# Editing an antibody Fv against a bacterial DNA-binding protein

The target was a DNA-binding protein from Gammaproteobacteria.

Target sequence: MQLSSAAVDLPISHSPLLTLAELAKLLSRSPQGLRVSISANTEFGAALRRAKVKMGRRIYFKRTLIYQLIDDSTGR

Starting Fv, numbered sequentially along each of VH and VL: VH: EVQLEESGGGLVTPGGSLRLSCAASGYTGETYAMSWVRQTPEKRLEWVAFINSDGSRQSYPDTVKGRFTISRDDAKNTLYLQMSSLQSEDTAMYYCTRSQKAMFAYWGRGTTLTVSS VL: QAVVTQESALTTSPGETVTLTCRSSTGAVTAGNFANWVQEKPDHLFTGLIGAEGLRAAGVPVRFSGSLIGGKAALTITGAQTEDEAIYFCALTLNGLWVFGGGTKLTVL

Every structure and outcome described here was computed, and none was measured.

## Step 1: VH Ala33 to Ser

VH Ala33, in CDR-H1, rested against target Asp71. Changing it to Ser was predicted to enhance affinity over the starting design. The new hydroxyl formed a hydrogen bond with the backbone of Asp71, probably helping by adding a polar contact with little bulk. This variant became the incumbent, the design on which further edits were made.

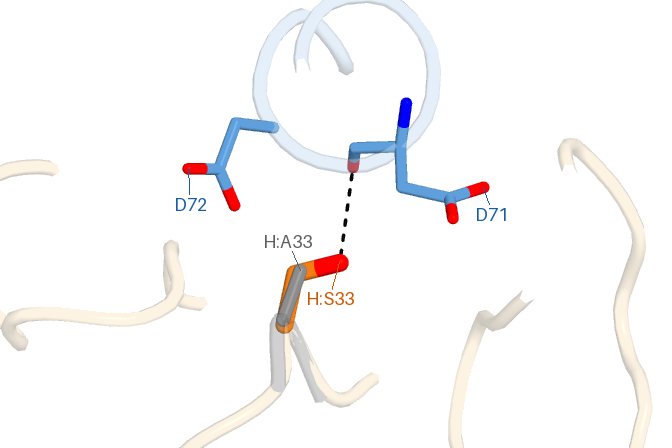
VH Ala33 to Ser, with the old side chain gray, the new one orange, and target Asp71 and Asp72 blue. Here and below, any dashes link polar atoms that lie close in one sampled model; the description keeps to bonds found in a majority of the models.

## Step 2: VL Glu53 to Gln

VL Glu53, in CDR-L2, formed a salt bridge with target Arg63, hydrogen-bonded to target Tyr67 and, through its backbone, His14, and touched Leu26. The Gln variant looked like a far worse binder than the incumbent in the prediction and was dropped. It could not be placed reliably on the target. Gln keeps the shape of Glu without the charge, which suggested that the salt bridge mattered.

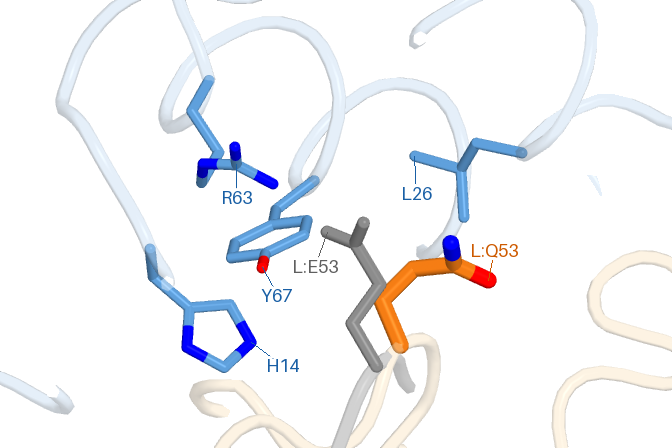
VL Glu53 to Gln, overlaid on the incumbent's pose beside target His14, Leu26, Arg63 and Tyr67.

## Step 3: VH Gln100 to Glu, VH Lys101 to Asn, VL Glu53 to Ala, VL Leu55 to Met

In CDR-H3, VH Gln100 grazed target Asp71, and the VH Lys101 backbone bonded to it. In CDR-L2, VL Glu53 held target Arg63, and VL Leu55 lay against target Tyr67. The combination was likely a large setback and was discarded.

VL Ala53 lost all the polar contacts of Glu, while the other edited positions kept their partners. That made it the leading suspect, although this step could not isolate it.

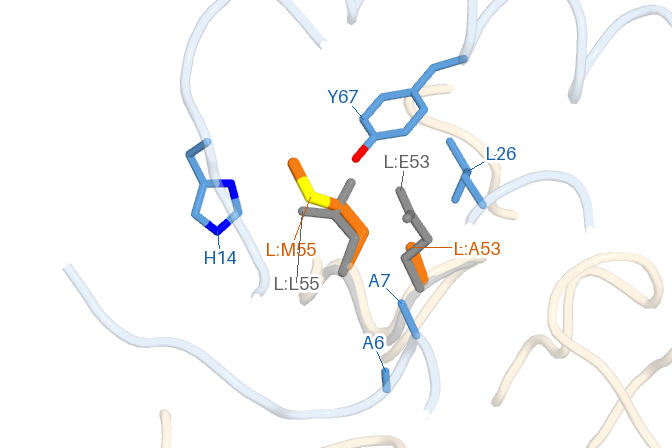
VL Glu53 to Ala and VL Leu55 to Met near target His14, Leu26 and Tyr67, with the old binder overlaid on the new pose.

## Step 4: VH Ser33 to Phe, VH Arg57 to Lys, VL Phe34 to Met, VL Arg56 to Gly

VH Ser33 bonded to the target backbone at Asp71, and VH Arg57 did so at Asp72 and Thr74. VL Phe34 touched target Leu26 and Ile70, while VL Arg56 had no lasting contact. The upshot was much weaker predicted binding, so the incumbent stayed. No trustworthy pose emerged to explain why. Crowding by VH Phe33 was plausible, but any of the edits could have contributed.

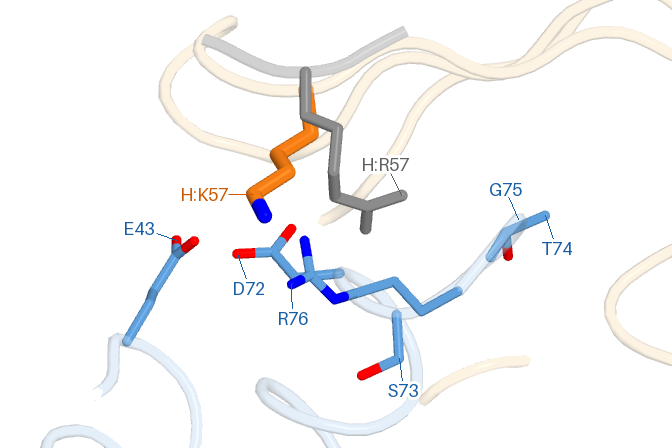
VH Arg57 to Lys, overlaid on the incumbent's pose near target Glu43, Asp72, Thr74 and Arg76.

## Step 5: VH Ser99 to Leu, VL Thr93 to Arg

VH Ser99, in CDR-H3, touched target Asp71, whereas VL Thr93, in CDR-L3, had no consistent partner. With this pair of edits, predicted binding improved, and both were carried forward.

VH Leu99 still lay against Asp71. VL Arg93 reached target Ser73, Thr74 and the Ile70 backbone with hydrogen bonds, and VH Arg57 gained a salt bridge with target Glu43. The length and multiple donors of the new Arg offered the likeliest explanation, though Leu may have shared the credit.

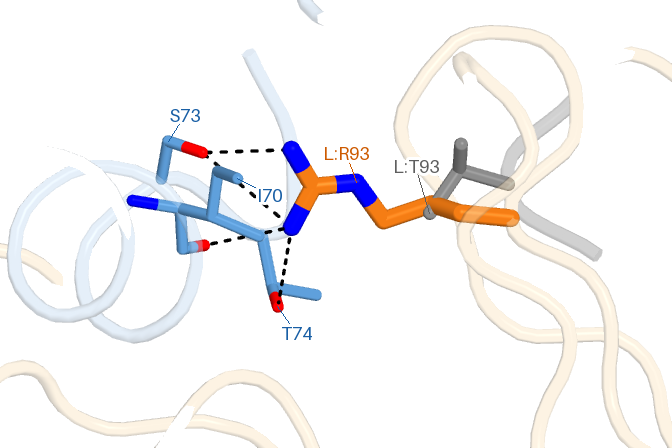
VL Thr93 to Arg beside target Ile70, Ser73 and Thr74.

## Step 6: VH Leu99 to Asp

VH Leu99 sat against target Asp71. The Asp variant was classed as strongly affinity-reducing in the prediction and was rejected. It scarcely reached Asp71, the pose shifted, and VH Ser33 and VH Ser53 lost their hydrogen bonds to target Asp71 and Asp72. Repulsion between neighbouring carboxylates probably disturbed the whole patch.

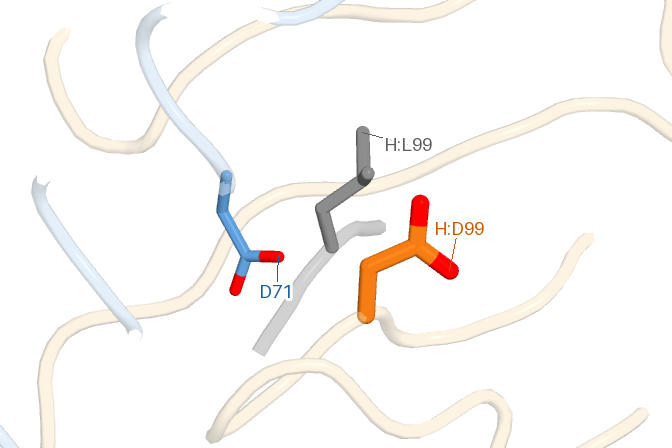
VH Leu99 to Asp beside target Asp71.

## Step 7: VH Phe50 to Met, VH Leu99 to Phe

VH Phe50, in CDR-H2, spanned target Asp71, Asp72 and Thr74, and VH Leu99 touched Asp71. Compared with the incumbent, the pair was predicted to reduce affinity greatly and was not kept. VH Met50 retained only Thr74, while VH Phe99 still met Asp71. Losing a broad ring at one position or squeezing one in at the other could have been responsible.

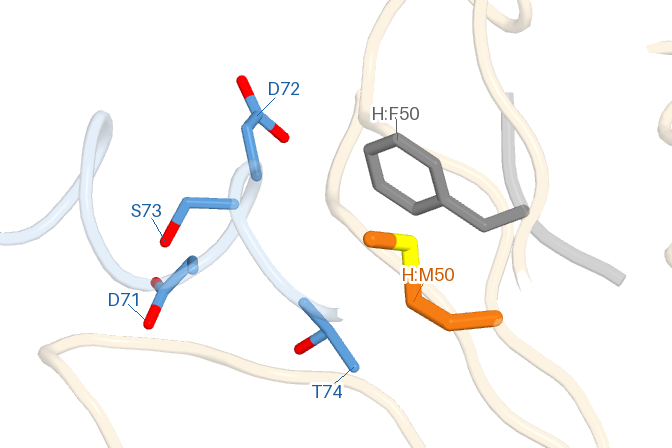
VH Phe50 to Met beside target Asp71, Asp72, Ser73 and Thr74.

## Step 8: VL Ala31 to Tyr

VL Ala31, in CDR-L1, only brushed target Leu26. The modelled Tyr variant looked like neither a better nor a worse binder, so Ala stayed. Tyr lay against target Lys25 and Leu26 and bonded to the backbone of Leu10. These added contacts may have repaid only the cost of holding a large side chain still.

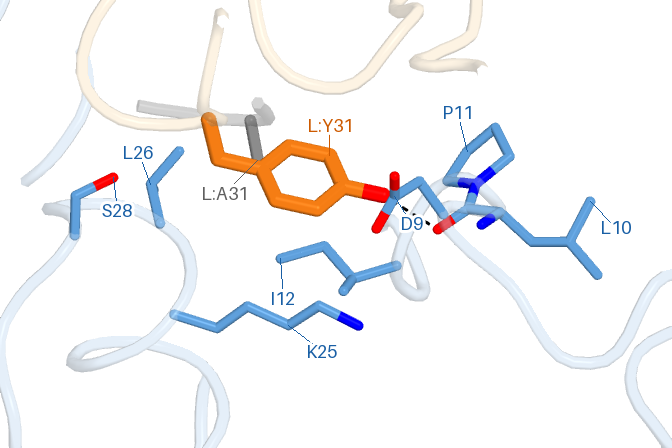
VL Ala31 to Tyr near target Leu10, Lys25 and Leu26.

## Step 9: VL Glu53 to Ala

VL Glu53 still engaged target His14, Leu26, Arg63 and Tyr67. Changing it alone to Ala was likely a large setback, and Glu remained. The salt bridge and hydrogen bonds vanished, and new bonds from CDR-L1 to target Ser28 did not compensate. Together with the Gln result, this pointed to a need for negative charge opposite Arg63.

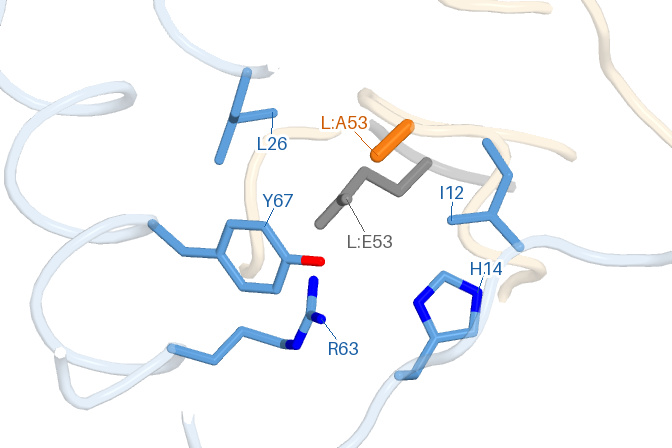
VL Glu53 to Ala among target Ile12, His14, Leu26, Arg63 and Tyr67.

## Step 10: VL Ala31 to Glu

VL Ala31 made only glancing contact with target Leu26. In short, the Glu variant was expected to bind about as well as the incumbent and was not adopted. Glu settled against Leu26 but formed no salt bridge with nearby target Lys25. With small, aromatic and acidic residues faring alike, this position appeared permissive.

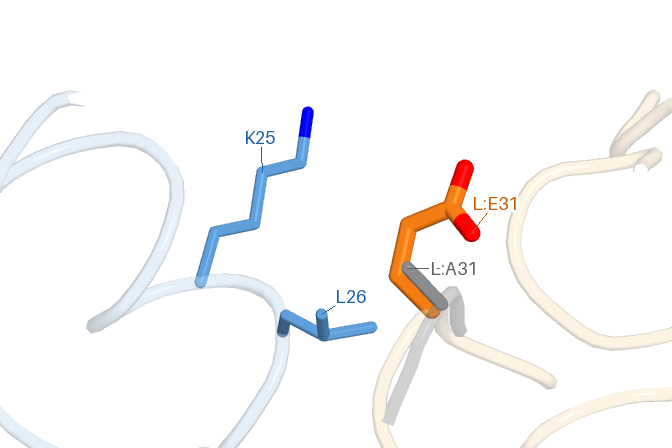
VL Ala31 to Glu beside target Lys25 and Leu26.

## Step 11: VL Arg93 to Glu

VL Arg93 hydrogen-bonded to target Ser73, Thr74 and the Ile70 backbone. With Glu there, predicted binding suffered, and Arg was retained. Of those bonds, only the one to Thr74 survived. A carboxylate cannot donate a hydrogen bond to a backbone carbonyl, so this helix end probably preferred a long donor.

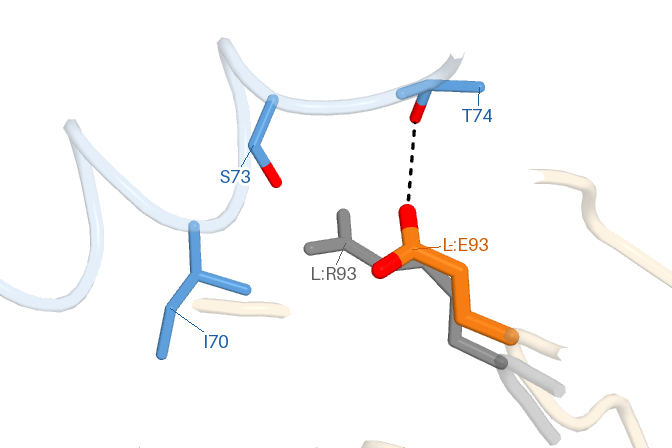
VL Arg93 to Glu beside target Ile70, Ser73 and Thr74.

## Step 12: VH Ser33 to Thr

VH Ser33 touched target Asp71 and bonded to its backbone. The Thr variant was computed to be affinity-reducing and was set aside. Thr kept those contacts and even added a hydrogen bond to target Asp72. However, the pose shifted, separating VH Phe50 from Asp71 and Asp72, and VH Trp47 from target Thr74. The extra methyl group seemed to cost more in neighbouring packing than the new bond returned.

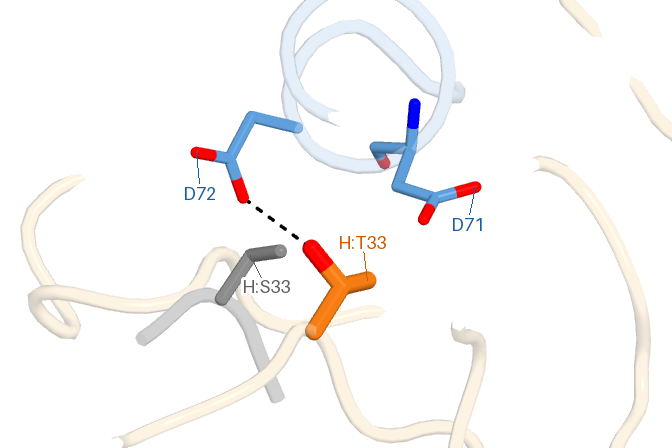
VH Ser33 to Thr beside target Asp71 and Asp72.

## Step 13: VH Asn52 to Lys

VH Asn52, in CDR-H2, rested on target Asp72. Lys was predicted to enhance affinity relative to the incumbent and was carried forward. It kept that contact and, in a shifted pose, took over the salt bridge to target Glu43 from VH Arg57, which regained its bond to the target Thr74 backbone. A long, positive side chain probably suited this acidic patch and let both interactions coexist.

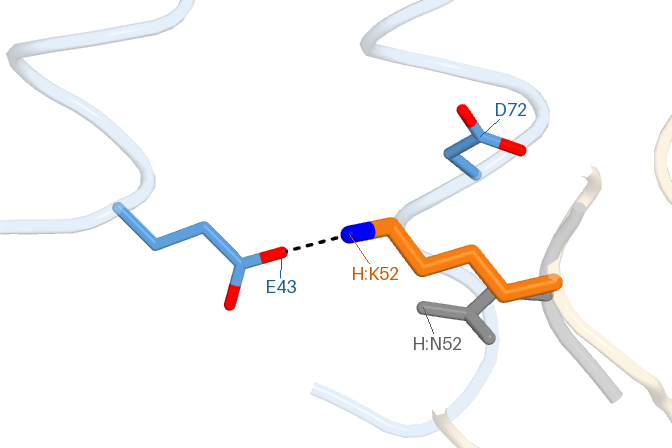
VH Asn52 to Lys beside target Glu43 and Asp72.

## Step 14: VH Gln100 to Glu

VH Gln100 lay just within reach of target Asp71. The Glu variant looked like a worse binder in the prediction and was dropped. Its own contact stayed marginal, while packing was lost elsewhere, including that of VL Trp98 on target Thr74. Extra negative charge near Asp71 may have hurt, but the contacts gave no clear explanation.

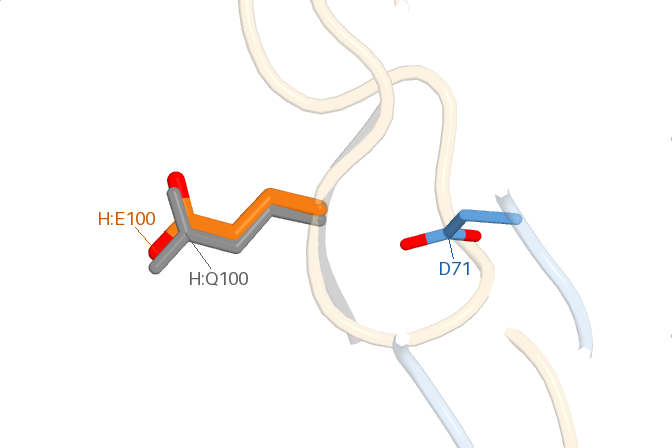
VH Gln100 to Glu beside target Asp71.

## Step 15: VL Glu53 to Asp

VL Glu53 now touched target Pro11 as well as His14, Leu26, Arg63 and Tyr67. Shortening it to Asp was likely a wash, and the incumbent stood. Asp gave up Pro11 but preserved the salt bridge and hydrogen bonds. Charge thus appeared to matter more here than length.

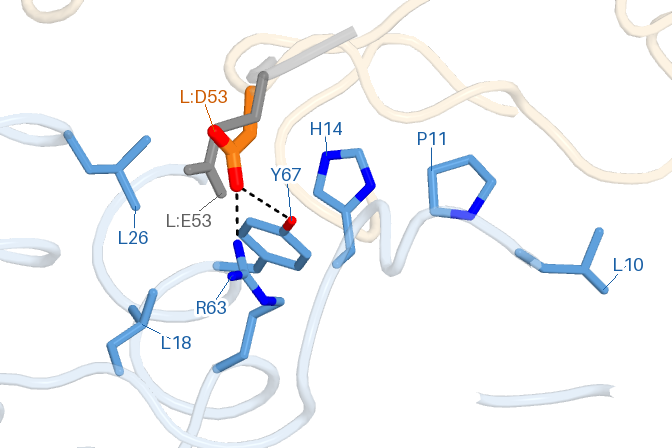
VL Glu53 to Asp among target Pro11, His14, Leu26, Arg63 and Tyr67.

## Step 16: VH Gln100 to Glu, VH Lys101 to Asn

VH Gln100 skimmed target Asp71, and VH Lys101 bonded to it through the backbone. On balance, the variant was expected to bind about the same, so it was not kept. The pose shifted, both edited residues made backbone bonds to Asp71, and VH Ser33 lost its own bond there. VH Asn101 seemed to offset the penalty of VH Glu100, perhaps by letting the loop settle differently.

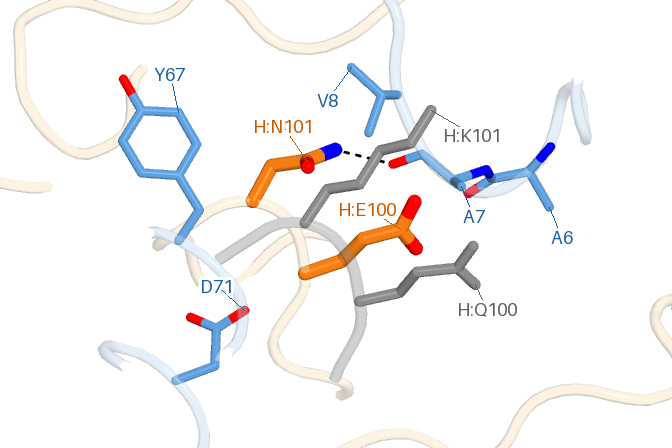
VH Gln100 to Glu and VH Lys101 to Asn near target Tyr67 and Asp71.

## Step 17: VH Lys52 to Ser

VH Lys52 paired with target Glu43 and lay against Asp72. With Ser in its place, predicted binding suffered, and Lys stayed. Ser lost the salt bridge and hardly reached Asp72, supporting the inference that this position benefited from length and positive charge.

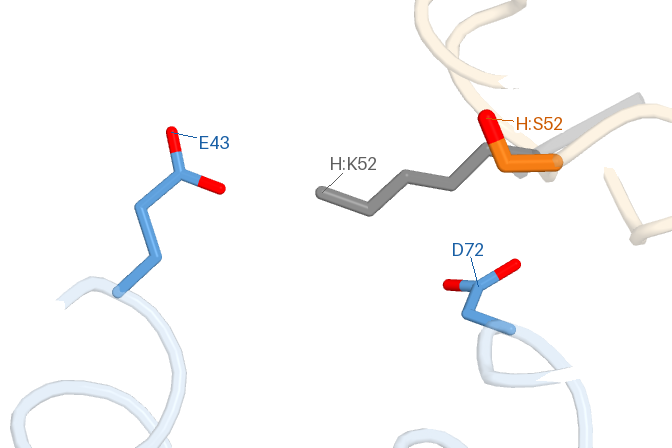
VH Lys52 to Ser beside target Glu43 and Asp72.

## Step 18: VH Lys101 to Asn, VL Thr30 to Ala, VL Glu53 to Asp, VL Leu94 to His

The VH Lys101 backbone bonded to target Asp71, VL Thr30 grazed target Ser28, VL Glu53 held target Arg63, and VL Leu94 had no stable contact. The set was classed as affinity-enhancing in the prediction and became the incumbent.

In a shifted pose, VH Asn101 added packing against target Tyr67, and VL Asp53 kept the salt bridge. VL Ala30 and VL His94 gained no contacts. VL Gly32 bonded to target Ser28, VL Phe34 moved from target Leu26 to Leu27, and VH Ser33 lost its hydrogen bond. A better overall seating may explain the gain, but no single edit could be credited.

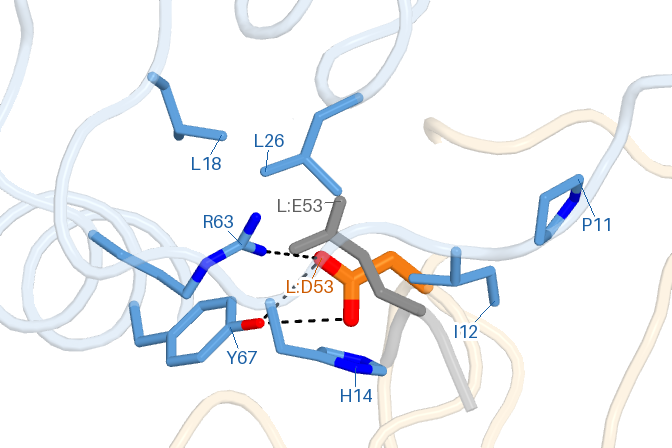
VL Glu53 to Asp near target His14, Leu26, Arg63 and Tyr67.

## The final design and what this target wants

The design from step 18 was the best overall, with a confidently modelled interface and far better predicted binding than the start. It carried Ser33, Lys52, Leu99 and Asn101 in VH, and Ala30, Asp53, Arg93 and His94 in VL.

Final sequence: VH: EVQLEESGGGLVTPGGSLRLSCAASGYTGETYSMSWVRQTPEKRLEWVAFIKSDGSRQSYPDTVKGRFTISRDDAKNTLYLQMSSLQSEDTAMYYCTRLQNAMFAYWGRGTTLTVSS VL: QAVVTQESALTTSPGETVTLTCRSSTGAVAAGNFANWVQEKPDHLFTGLIGADGLRAAGVPVRFSGSLIGGKAALTITGAQTEDEAIYFCALRHNGLWVFGGGTKLTVL

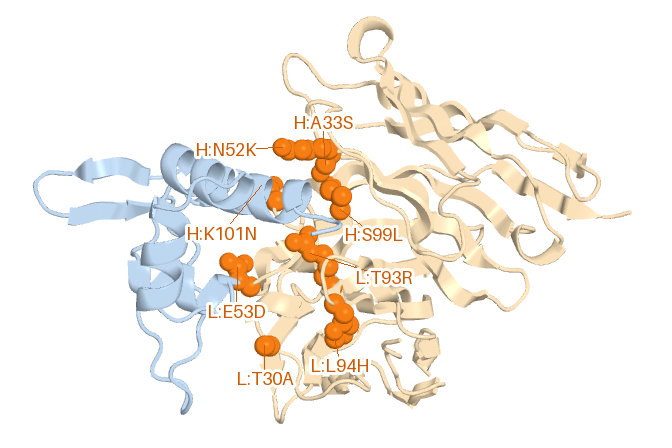
The final complex, with the target pale blue, the binder pale orange, and side chains that differ from the start as orange spheres.

The predictions favored an acid, Glu or Asp, at VL 53 opposite target Arg63, a long cation at VH 52 opposite target Glu43, and a long hydrogen-bond donor at VL 93 for target Ile70, Ser73 and Thr74. Between these anchors, the CDR-H3 backbone held target Asp71, VH Ser53 and VH Arg57 bonded to target Asp72, and VH Trp47 and VH Phe50 supplied aromatic packing. Ser was favored at VH 33, although its hydrogen bond did not persist, and VL 31 tolerated varied chemistry.

The predictions disfavored neutralizing VL 53, enlarging VH 33 beyond Ser, and placing acids at VH 99, VL 93 or, as a lone edit, VH 100. They also disfavored changing VH Phe50 to Met together with VH Leu99 to Phe. Added contacts did not by themselves improve predicted binding, so each was best judged alongside what its neighbours gained or lost.